# Questions at the Interface of an L,D-TPase Domain and a Helical Minibinder

The target is the L,D-TPase catalytic domain-containing protein from Actinomycetes, and the binder is a minibinder of 94 residues.

Target sequence: MGTVRKIVGIAATTAALGTAGAIAAPAASAEIAPCSAAADACIQLGINAAWVMDNGNTTYGAVPITSGKPGYETPTGTFQVTFKDADYWSQAYDAPMPNAVFFTTSGIAFHEGSLDVLSHGCIHLSPEASVEFFNGLEPGDTVEVVA

Starting binder sequence: QETEEQRRLRQQYRREWEEMRQRFQREYQQYMQQVRAQIAANGGNGTDAQAQQQLFNAVRQFDRGFHQENRPFFEQFRRRDDDDRYYPDYWLLI

The predicted pose of the binder on its target:
């Protein structure tokens, strides 16, 4: 039960509503997706954010992500969803990838995973976000990854 | 080719993972409901840029706290944590 999880973030929201003086420097903008109108999913690695898009409009997001660690960076560029599997099991690593939505031929996917760790290239989503990305994307949809 | 024992273990892991995921979802919803209520009480409408940023940060903070509080569960899937061996836990493989 937790006041420990009571977010200092309510105080952070009041930074927008805060008293004058040093209104906090603009937070990293997560509210505007930086991808083309063709993107059905947008990933901005520099701020660790992702969106589901439809015809240039955000339908879900921004949500926080983690991505590939140094040496295993998630590639930037334009990709297409190849397949998805709500209950994907990686036999190579004997581990689950819940709500996997693959978008490279090298095995990089969105999937449910901890936002506390970087990956070998995949995009980790919170459990709720993983459901929204899984339901919001279909094979052939465009995934844009920007810095 | 999957053996019978490997299939049984995989099915057990899927059940345990789904139970943890459902618990995460319940606690997440309660937490985010409190965050949204606080935004509304402070005069925000939940659609402006700063309310959106607060929601974004709240998701990240909840996730980190949840995984830290439940580290024993998540560490059972961690096989190696050595940069030179390339067998990180499954949270790092992908």
């Amino acid at each position: 039960m937790g006041t420990v999880r009571k977010i200092v973030g309510i105080a952070a929201t009041t930074a927008a509503l805060g008293t004058a003086g040093a209104i906090a420097a603009p937070a990293a903008s997560a509210e505007i997706a930086p991808c083309s109108a063709a993107a059905d999913a947008c990933i901005q690695l520099g701020i660790n954010a992702a969106w589901v898009m439809d015809n240039g409009n955000t339908t879900y997001g921004a949500v926080p992500i983690t991505s590939g660690k140094p040496g295993y960076e998630t590639p930037t560029g334009t990709f297409q969803v190849t397949f998805k599997d709500a209950d994907y099991w990686s036999q190579a690593y004997d581990a689950p990838m819940p709500n996997a939505v693959f978008f490279t031929t090298s095995g990089i996917a969105f999937h449910e995973g901890s936002l506390d760790v970087l990956s070998h290239g995949c995009i980790h989503l919170s459990p709720e976000a993983s459901v929204e990305f899984f339901n919001g994307l279909e094979p052939g949809d465009t995934v844009e990854v920007v810095a | 080719q999957e053996t019978e024992e490997q299939r049984r273990l995989r099915q057990q892991y899927r059940r345990e993972w789904e139970e943890m995921r459902q618990r995460f979802q319940r606690e997440y919803q309660q937490y985010m409901q409190q965050v949204r209520a606080q935004i509304a009480a402070n005069g925000g409408n939940g659609t402006d840029a700063q309310a959106q940023q607060q929601l974004f940060n709240a998701v990240r903070q909840f996730d980190r706290g949840f995984h830290q509080e439940n580290r024993p569960f998540f560490e059972q899937f961690r096989r190696r944590d050595d940069d030179d061996r390339y067998y990180p836990d499954y949270w790092l493989l992908i």

Every structure and every binding effect described here is computed, not measured.

## The C-terminal loop and two faces of the helices

What does L93->Y do in the binder's C-terminal loop?

Predicted binding is unchanged, so the starting design remains the incumbent. The binder's L93 makes only slight contact with the target's Y93 and H120. Its tyrosine replacement lies against the target's V117, and the backbone at this position now hydrogen-bonds with H120. The whole pose shifts, however: the neighboring I94 also pairs through its backbone with H120 but leaves H111, and Q53 on helix 2 loses its touch on A27. These gains and losses may roughly cancel.

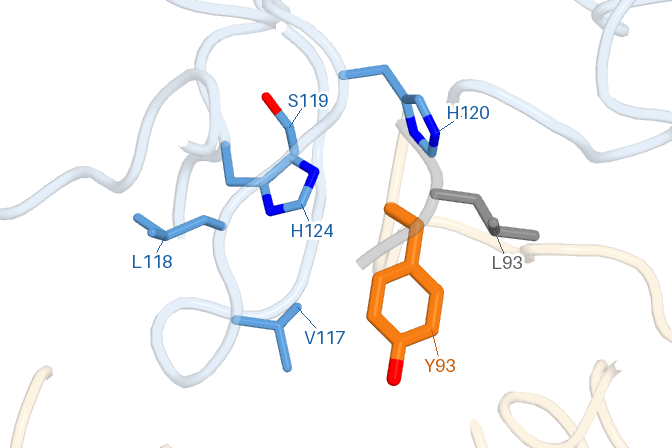
Close-up of L93->Y, with the old side chain in gray, the new one in orange and the target's residues V117, L118, S119, H120 and H124 in blue. Only one of the repeated predictions is pictured each time, with dashes for its possible hydrogen bonds; the text counts only contacts that most of the models share.

What if F56 on helix 2 gains a hydroxyl group, as F56->Y?

The candidate is a poorer predicted binder, and the edit is dropped. In the incumbent, F56 sits among the target's A49, A62, V63 and P64, a wholly nonpolar set of neighbors. The model cannot place the tyrosine version with confidence, so its new contacts are unknown. A likely reason for the drop is that the hydroxyl brings polarity to a spot that offers it no obvious partner.

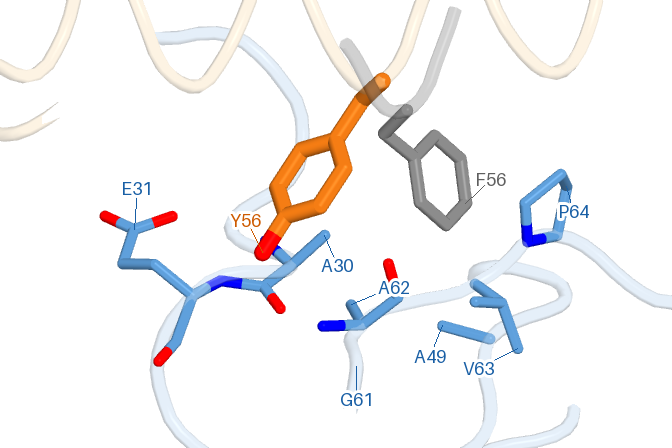
Close-up of F56->Y, the variant laid onto the earlier design's pose, with the target's A30, E31, A49, G61, A62, V63 and P64.

Does the shape of the last residue matter, as tested by I94->L?

The edit is predicted to be neutral, and the incumbent stays as it was. Both side chains rest against the target's Y93 and M97. The isoleucine also reaches H111, whereas the leucine reaches C122 and its backbone pairs with that of G121. The two residues are nonpolar and equal in size, which probably explains why one serves about as well as the other.

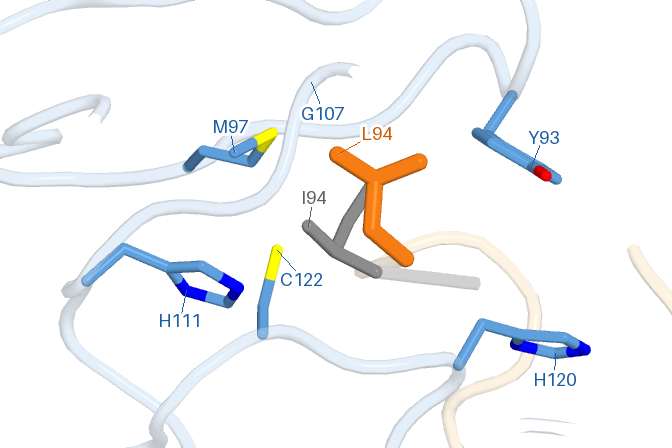
Close-up of I94->L, with the target's Y93, M97, G107, H111, H120 and C122.

And V35->Y, near the end of helix 1?

This candidate ranks level with the incumbent, which is kept. Neither V35 nor its tyrosine replacement has a steady contact with the target. The pose moves a little, costing Q53 its touch on A27 and I94 its touch on H111, with no visible effect on the ranking. A side chain that does not engage the target probably has little to offer or to lose there.

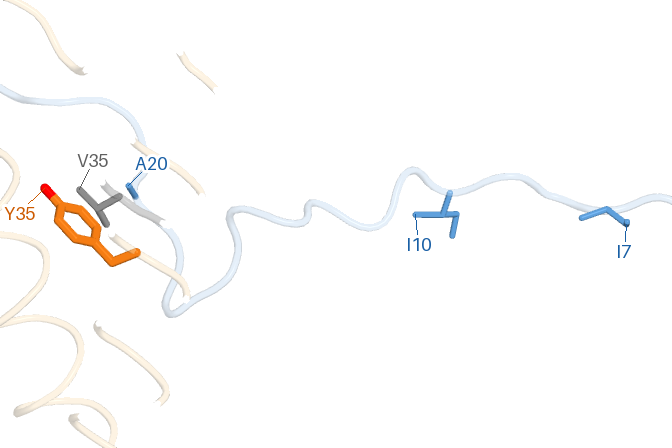
Close-up of V35->Y, with the target's I7, I10 and A20.

How does the design respond to D63->A, which strips helix 2 of an acidic side chain?

The edit is predicted to destabilize the complex, and D63 stays. In the incumbent, the D63 side chain hydrogen-bonds to the backbone of the target's L115 and also rests against that residue. Alanine has no polar group with which to make such a bond, which is the likely cause of the loss. No reliable pose emerges for the variant, so nothing can be said about what A63 touches instead.

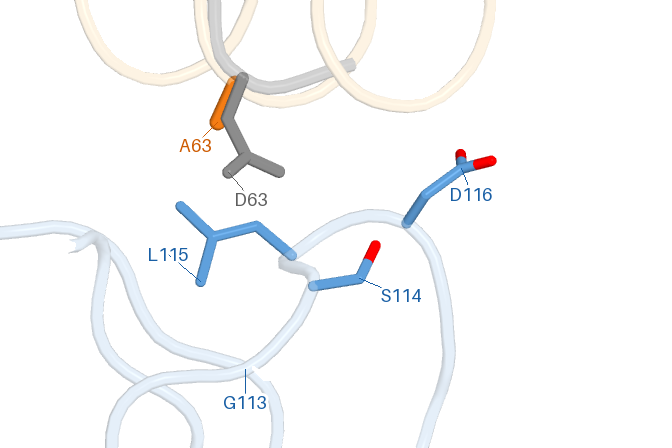
Close-up of D63->A, the variant laid onto the earlier design's pose, with the target's G113, S114, L115 and D116.

## Helix 1 near P127, helix 2 near the S114 to D116 loop

What follows from F24->Y on helix 1?

The candidate is a better predicted binder and becomes the new incumbent, carrying Y24. The contact at the site itself looks the same, since both rings lie against the target's P127 and the new hydroxyl has no recorded partner. Elsewhere, R60 on helix 2 gains a hydrogen bond to the backbone of the target's N48, while I94 leaves H111. The R60 bond may help, but the contacts do not settle why this candidate ranks higher.

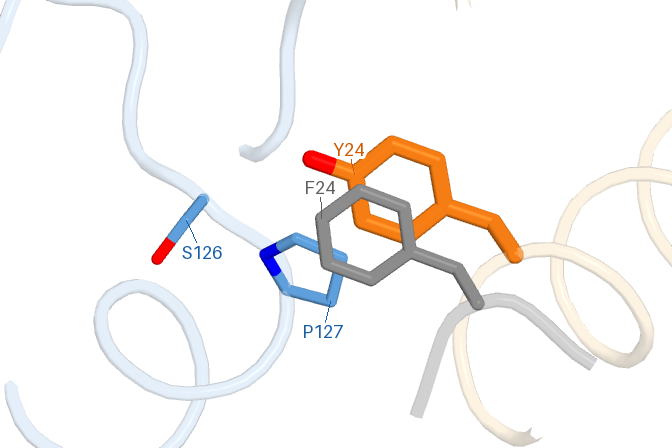
Close-up of F24->Y, with the target's S126 and P127.

With Y24 in place, can an amide stand in for the acid, as D63->N?

The candidate ranks far lower, and the edit is rejected. In this incumbent, D63 touches the target's S114 and L115 and hydrogen-bonds to the backbone of both L115 and D116. Asparagine is close to aspartate in size and still polar, but it carries no charge. The inference is that the negative charge matters here, beyond the ability to form a hydrogen bond. The model has no trustworthy position for N63.

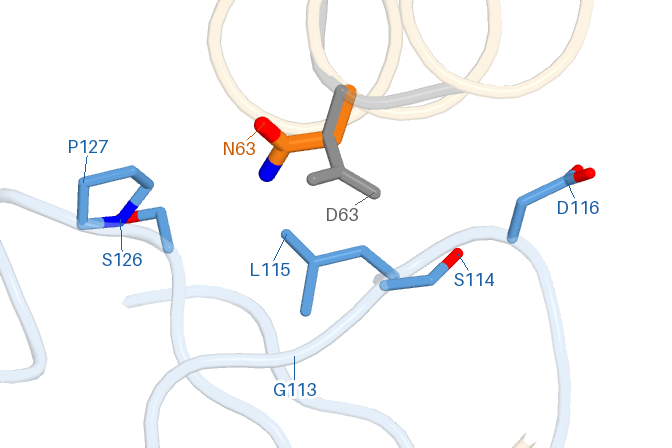
Close-up of D63->N, the variant laid onto the earlier design's pose, with the target's G113, S114, L115, D116, S126 and P127.

What of three edits at once, R10->V + V59->S + H67->F?

Together they are predicted to be strongly deleterious, and none is carried forward. The incumbent's R10, on helix 1, lies against the target's W89. On helix 2, V59 covers P64 and H67 touches S114. Serine is smaller and more polar than valine, so it may cover P64 less well, but this trial cannot separate that effect from the other two. The variant's own contacts are too uncertain to read.

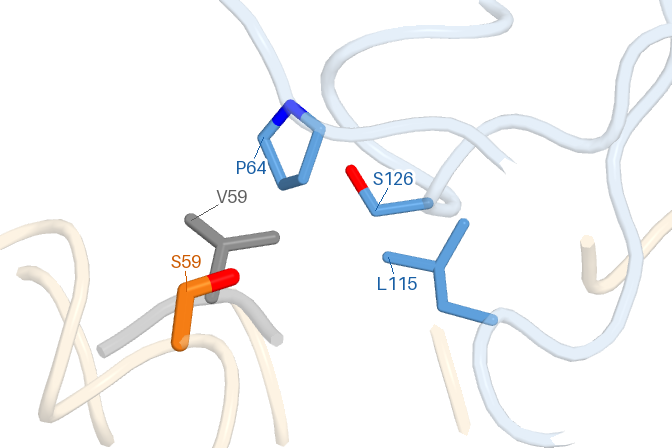
Close-up of V59->S from the triple edit, the variant laid onto the earlier design's pose, with the target's P64, L115 and S126.

## The W89 surface and the A49 to P64 pocket

What does R10->W do, facing the target's W89?

Predicted binding is reduced, and the incumbent keeps R10. That arginine rests against W89. Tryptophan could in principle meet W89 ring to ring, yet the computation finds no dependable pose for it. Its bulk may be hard to fit at this site, though without a pose that remains a guess.

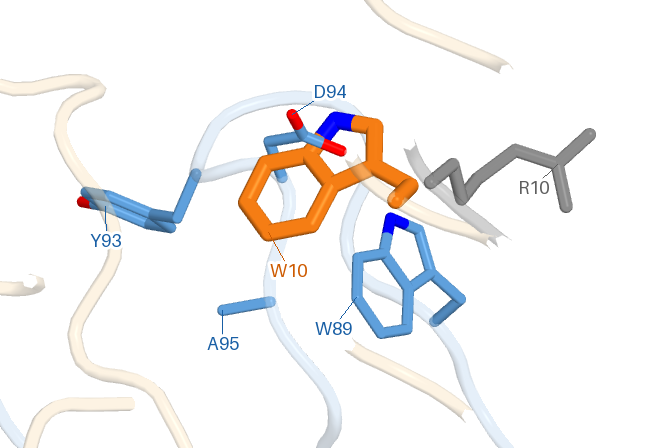
Close-up of R10->W, the variant laid onto the earlier design's pose, with the target's W89, Y93, D94 and A95.

Is any nonpolar side chain enough at position 56, as F56->L asks?

The leucine candidate is a poorer predicted binder, so F56 is retained. The phenylalanine fills the space beside the target's A49, A62, V63 and P64. Leucine is just as nonpolar, but it is smaller and has no ring. The likely lesson is that this pocket calls for aromatic bulk as well as an absence of polarity. The leucine's actual placement is unresolved.

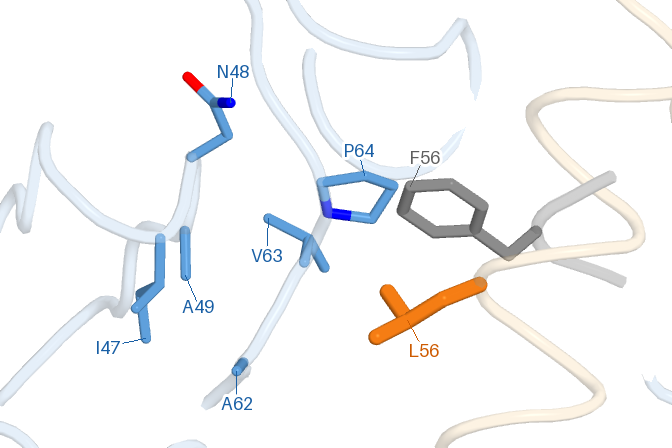
Close-up of F56->L, with the target's I47, N48, A49, A62, V63 and P64.

How does the combination R14->W + V59->R + I94->H fare?

It ranks far lower than the incumbent, and all three edits are discarded. R14 on helix 1 forms a salt bridge with the target's D87 and lies against W89, while V59 covers P64. I94 has no steady contact in this incumbent. Tryptophan cannot replace the charge that pairs with D87, and an arginine at 59 puts charge beside a nonpolar proline. Either change could hurt, but the trial does not isolate them, and the new side chains lack a confident position.

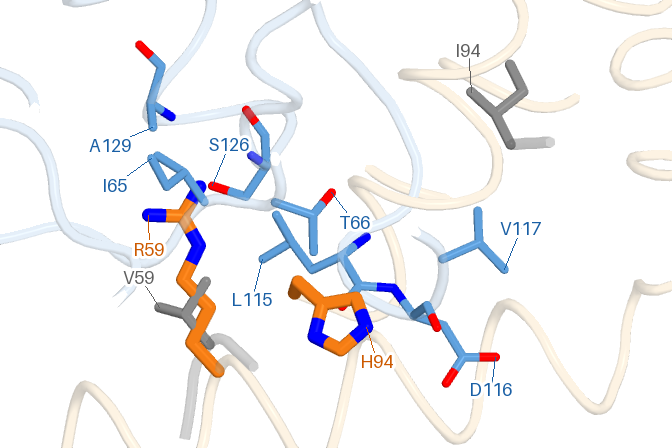
Close-up of I94->H and V59->R from the triple edit, the variant laid onto the earlier design's pose, with the target's I65, T66, L115, D116, V117, S126 and A129.

Does the hydroxyl on Y13 matter, as tested by Y13->F?

The edit is predicted to be neutral, and Y13 stays. Before and after, the ring on helix 1 lies against the target's W89. In this incumbent the tyrosine's hydroxyl has no recorded hydrogen bond to the target, so removing it probably gives up little.

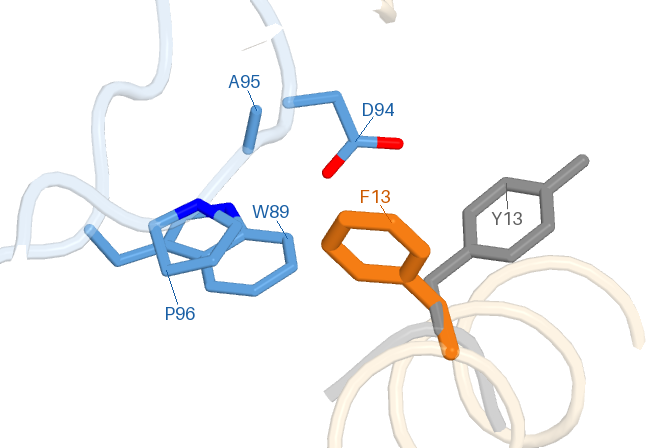
Close-up of Y13->F, with the target's W89, D94, A95 and P96.

## Helix 1, the pocket and the C-terminal loop together

What comes of Y24->F + Y90->L + L93->I?

This candidate is a poorer predicted binder, and the incumbent holds. The first edit restores the starting residue at position 24, where Y24 touches the target's P127. That is in keeping with the earlier gain from tyrosine, but the other two edits cloud the comparison. Y90 only grazes the target's Y93, and L93 makes light contact with S119 and H120. With no reliable pose for the candidate, the loss cannot be assigned.

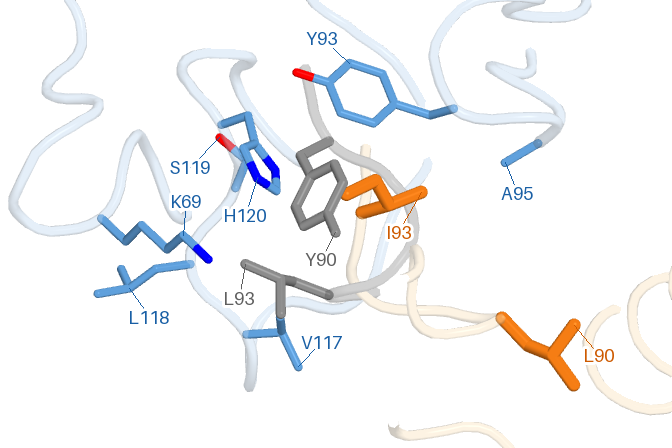
Close-up of L93->I and Y90->L from the triple edit, with the target's K69, Y93, A95, V117, L118, S119 and H120.

And R10->A + F56->W + F77->R?

The trio is predicted to be beneficial, so A10, W56 and R77 join Y24 in the new incumbent. W56 keeps the target's A49, A62, V63 and P64 and extends to A28 and S29. A10 gives up the old contact with W89, but W17 now reaches that residue, and Y13 gains a hydrogen bond to the backbone of D94. Position 77 touches nothing steadily in either version. There are costs too: R21 loses its salt bridge with E112, and R60 its bond to N48. The larger aromatic surface of W56 is a plausible source of the gain, but it is not tested alone.

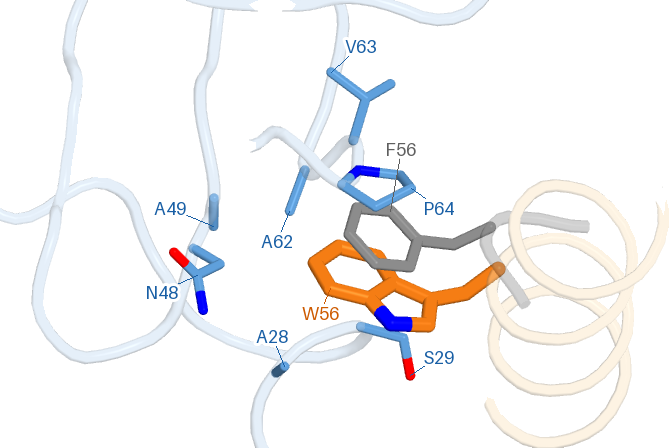
Close-up of F56->W from the triple edit, the old binder laid onto the new pose, with the target's A28, S29, N48, A49, A62, V63 and P64.

Next, what do Y31->L + F66->W + D89->E do to this design?

They are predicted to destabilize the complex severely, and none is kept. Position 31 has no steady contact before or after. F66 touches the target's K6, which W66 does not, while E89 trades a slight touch on S106 for contact with V117. The more telling changes may lie elsewhere on helix 2, as W56 leaves S29, R60 leaves P64 and D63 no longer rests against L115. Which edit disturbs them is not clear.

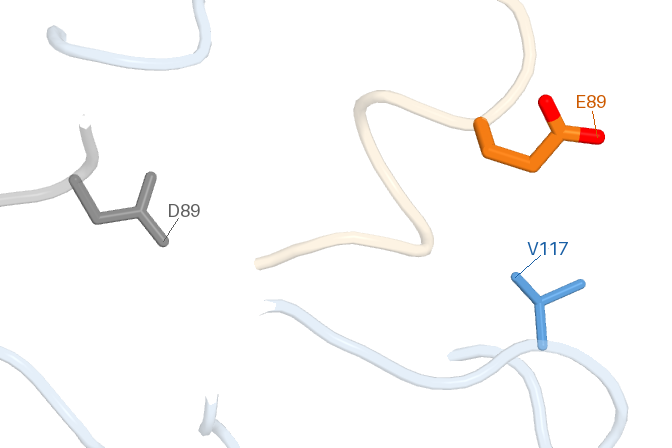
Close-up of D89->E from the triple edit, the old binder laid onto the new pose, with the target's V117.

## Position 24, the E112 edge and helix 2 over P64

What if position 24 loses its ring altogether, as Y24->M?

Predicted binding is improved, and M24 enters the incumbent. This is hard to read from the contacts. Y24 touches the target's E112 and P127, whereas M24 keeps only E112, and R64 on helix 2 loses its contact with D116. Nothing gained in the contacts accounts for the better ranking, so the cause stays open.

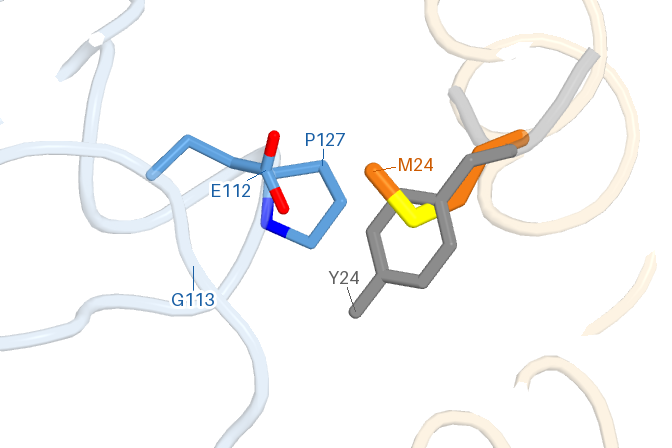
Close-up of Y24->M, with the target's E112, G113 and P127.

How does E18->K + R60->L + L93->Y compare?

The candidate ranks higher, and K18, L60 and Y93 are all adopted. L60 keeps the contact R60 had with the target's P64 and adds L115. A nonpolar side chain suits those two neighbors, which may contribute to the gain. Y93 in the binder now rests against F83, and R21 recovers its salt bridge with E112. Position 18 has no steady contact either way. The credit cannot be divided, though L93->Y alone made no difference in the starting design.

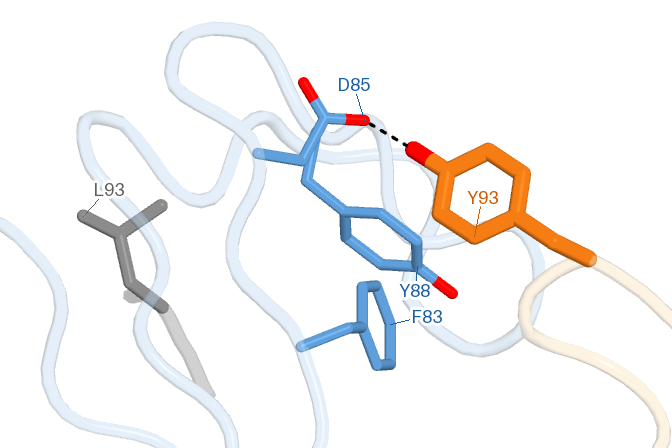
Close-up of L93->Y from the triple edit, the old binder laid onto the new pose, with the target's F83, D85 and Y88.

Can histidine replace the arginine that meets E112, as R21->H?

It is predicted to be deleterious, and R21 remains. The arginine forms a salt bridge with the target's E112. H21 still hydrogen-bonds to E112 and also touches P98, so contact is not lost. Histidine is usually uncharged near neutral pH, however, and the weaker charge pairing is a reasonable explanation.

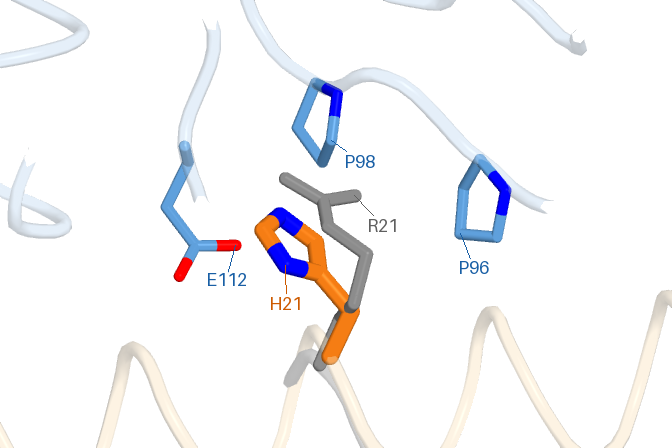
Close-up of R21->H, with the target's P96, P98 and E112.

The overall best is therefore the incumbent that R21->H fails to displace. It differs from the start by R10->A + E18->K + F24->M + F56->W + R60->L + F77->R + L93->Y, and it is a far better predicted binder than the starting design, with a confidently modelled interface.

Final binder sequence: QETEEQRRLAQQYRREWKEMRQRMQREYQQYMQQVRAQIAANGGNGTDAQAQQQLWNAVLQFDRGFHQENRPFFEQRRRRDDDDRYYPDYWLYI

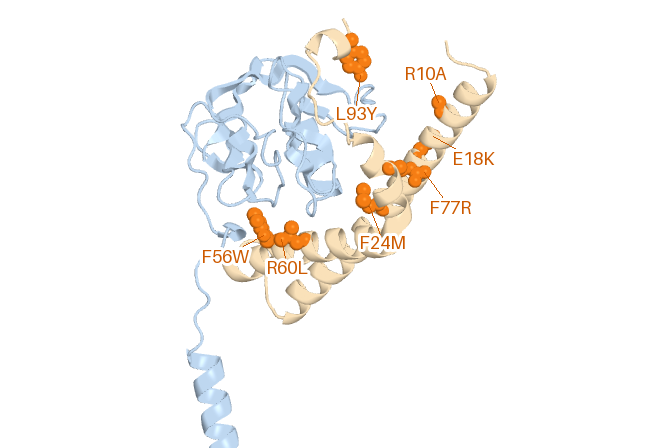
The whole final complex, with the target in pale blue, the binder in pale orange and the side chains that differ from the start as orange spheres.

## What this target wants from a binder

Where does the interface rest? Mostly on two helices. On helix 2, the predictions favor an acid at position 63, where D63 bonds to S114 and to the backbone of L115 and D116 in the target. Both alanine and asparagine rank lower there, so a charged aspartate looks hard to replace.

What belongs in the pocket formed by A49, A62, V63 and P64? A large, mainly nonpolar aromatic. Phenylalanine outranks tyrosine and leucine, and tryptophan appears in a winning combination, though never alone. Nearby, V59 and L60 offer nonpolar surface to P64. The predictions are consistent with keeping it, but the edits at both positions came in groups.

What suits helix 1? Aromatic residues Y13 and W17 lie along W89, together with R14. The ring of Y13 seems to matter more than its hydroxyl, although that was judged before the hydroxyl bonded to D94. A positive charge at position 21, facing E112, is favored over histidine. It is not the whole story, since two improved designs lacked that salt bridge. Methionine is the best residue tried at position 24, for reasons the contacts leave unexplained.

What is best avoided? The predictions speak against removing the charge at 63, shrinking the side chain or adding a hydroxyl at 56, and placing tryptophan at 10. Alanine at 10 is tolerated within a successful group. The C-terminal loop is more forgiving: single edits at 93 and 94 are neutral in the starting design, so it seems a less promising place to seek large gains than the helices.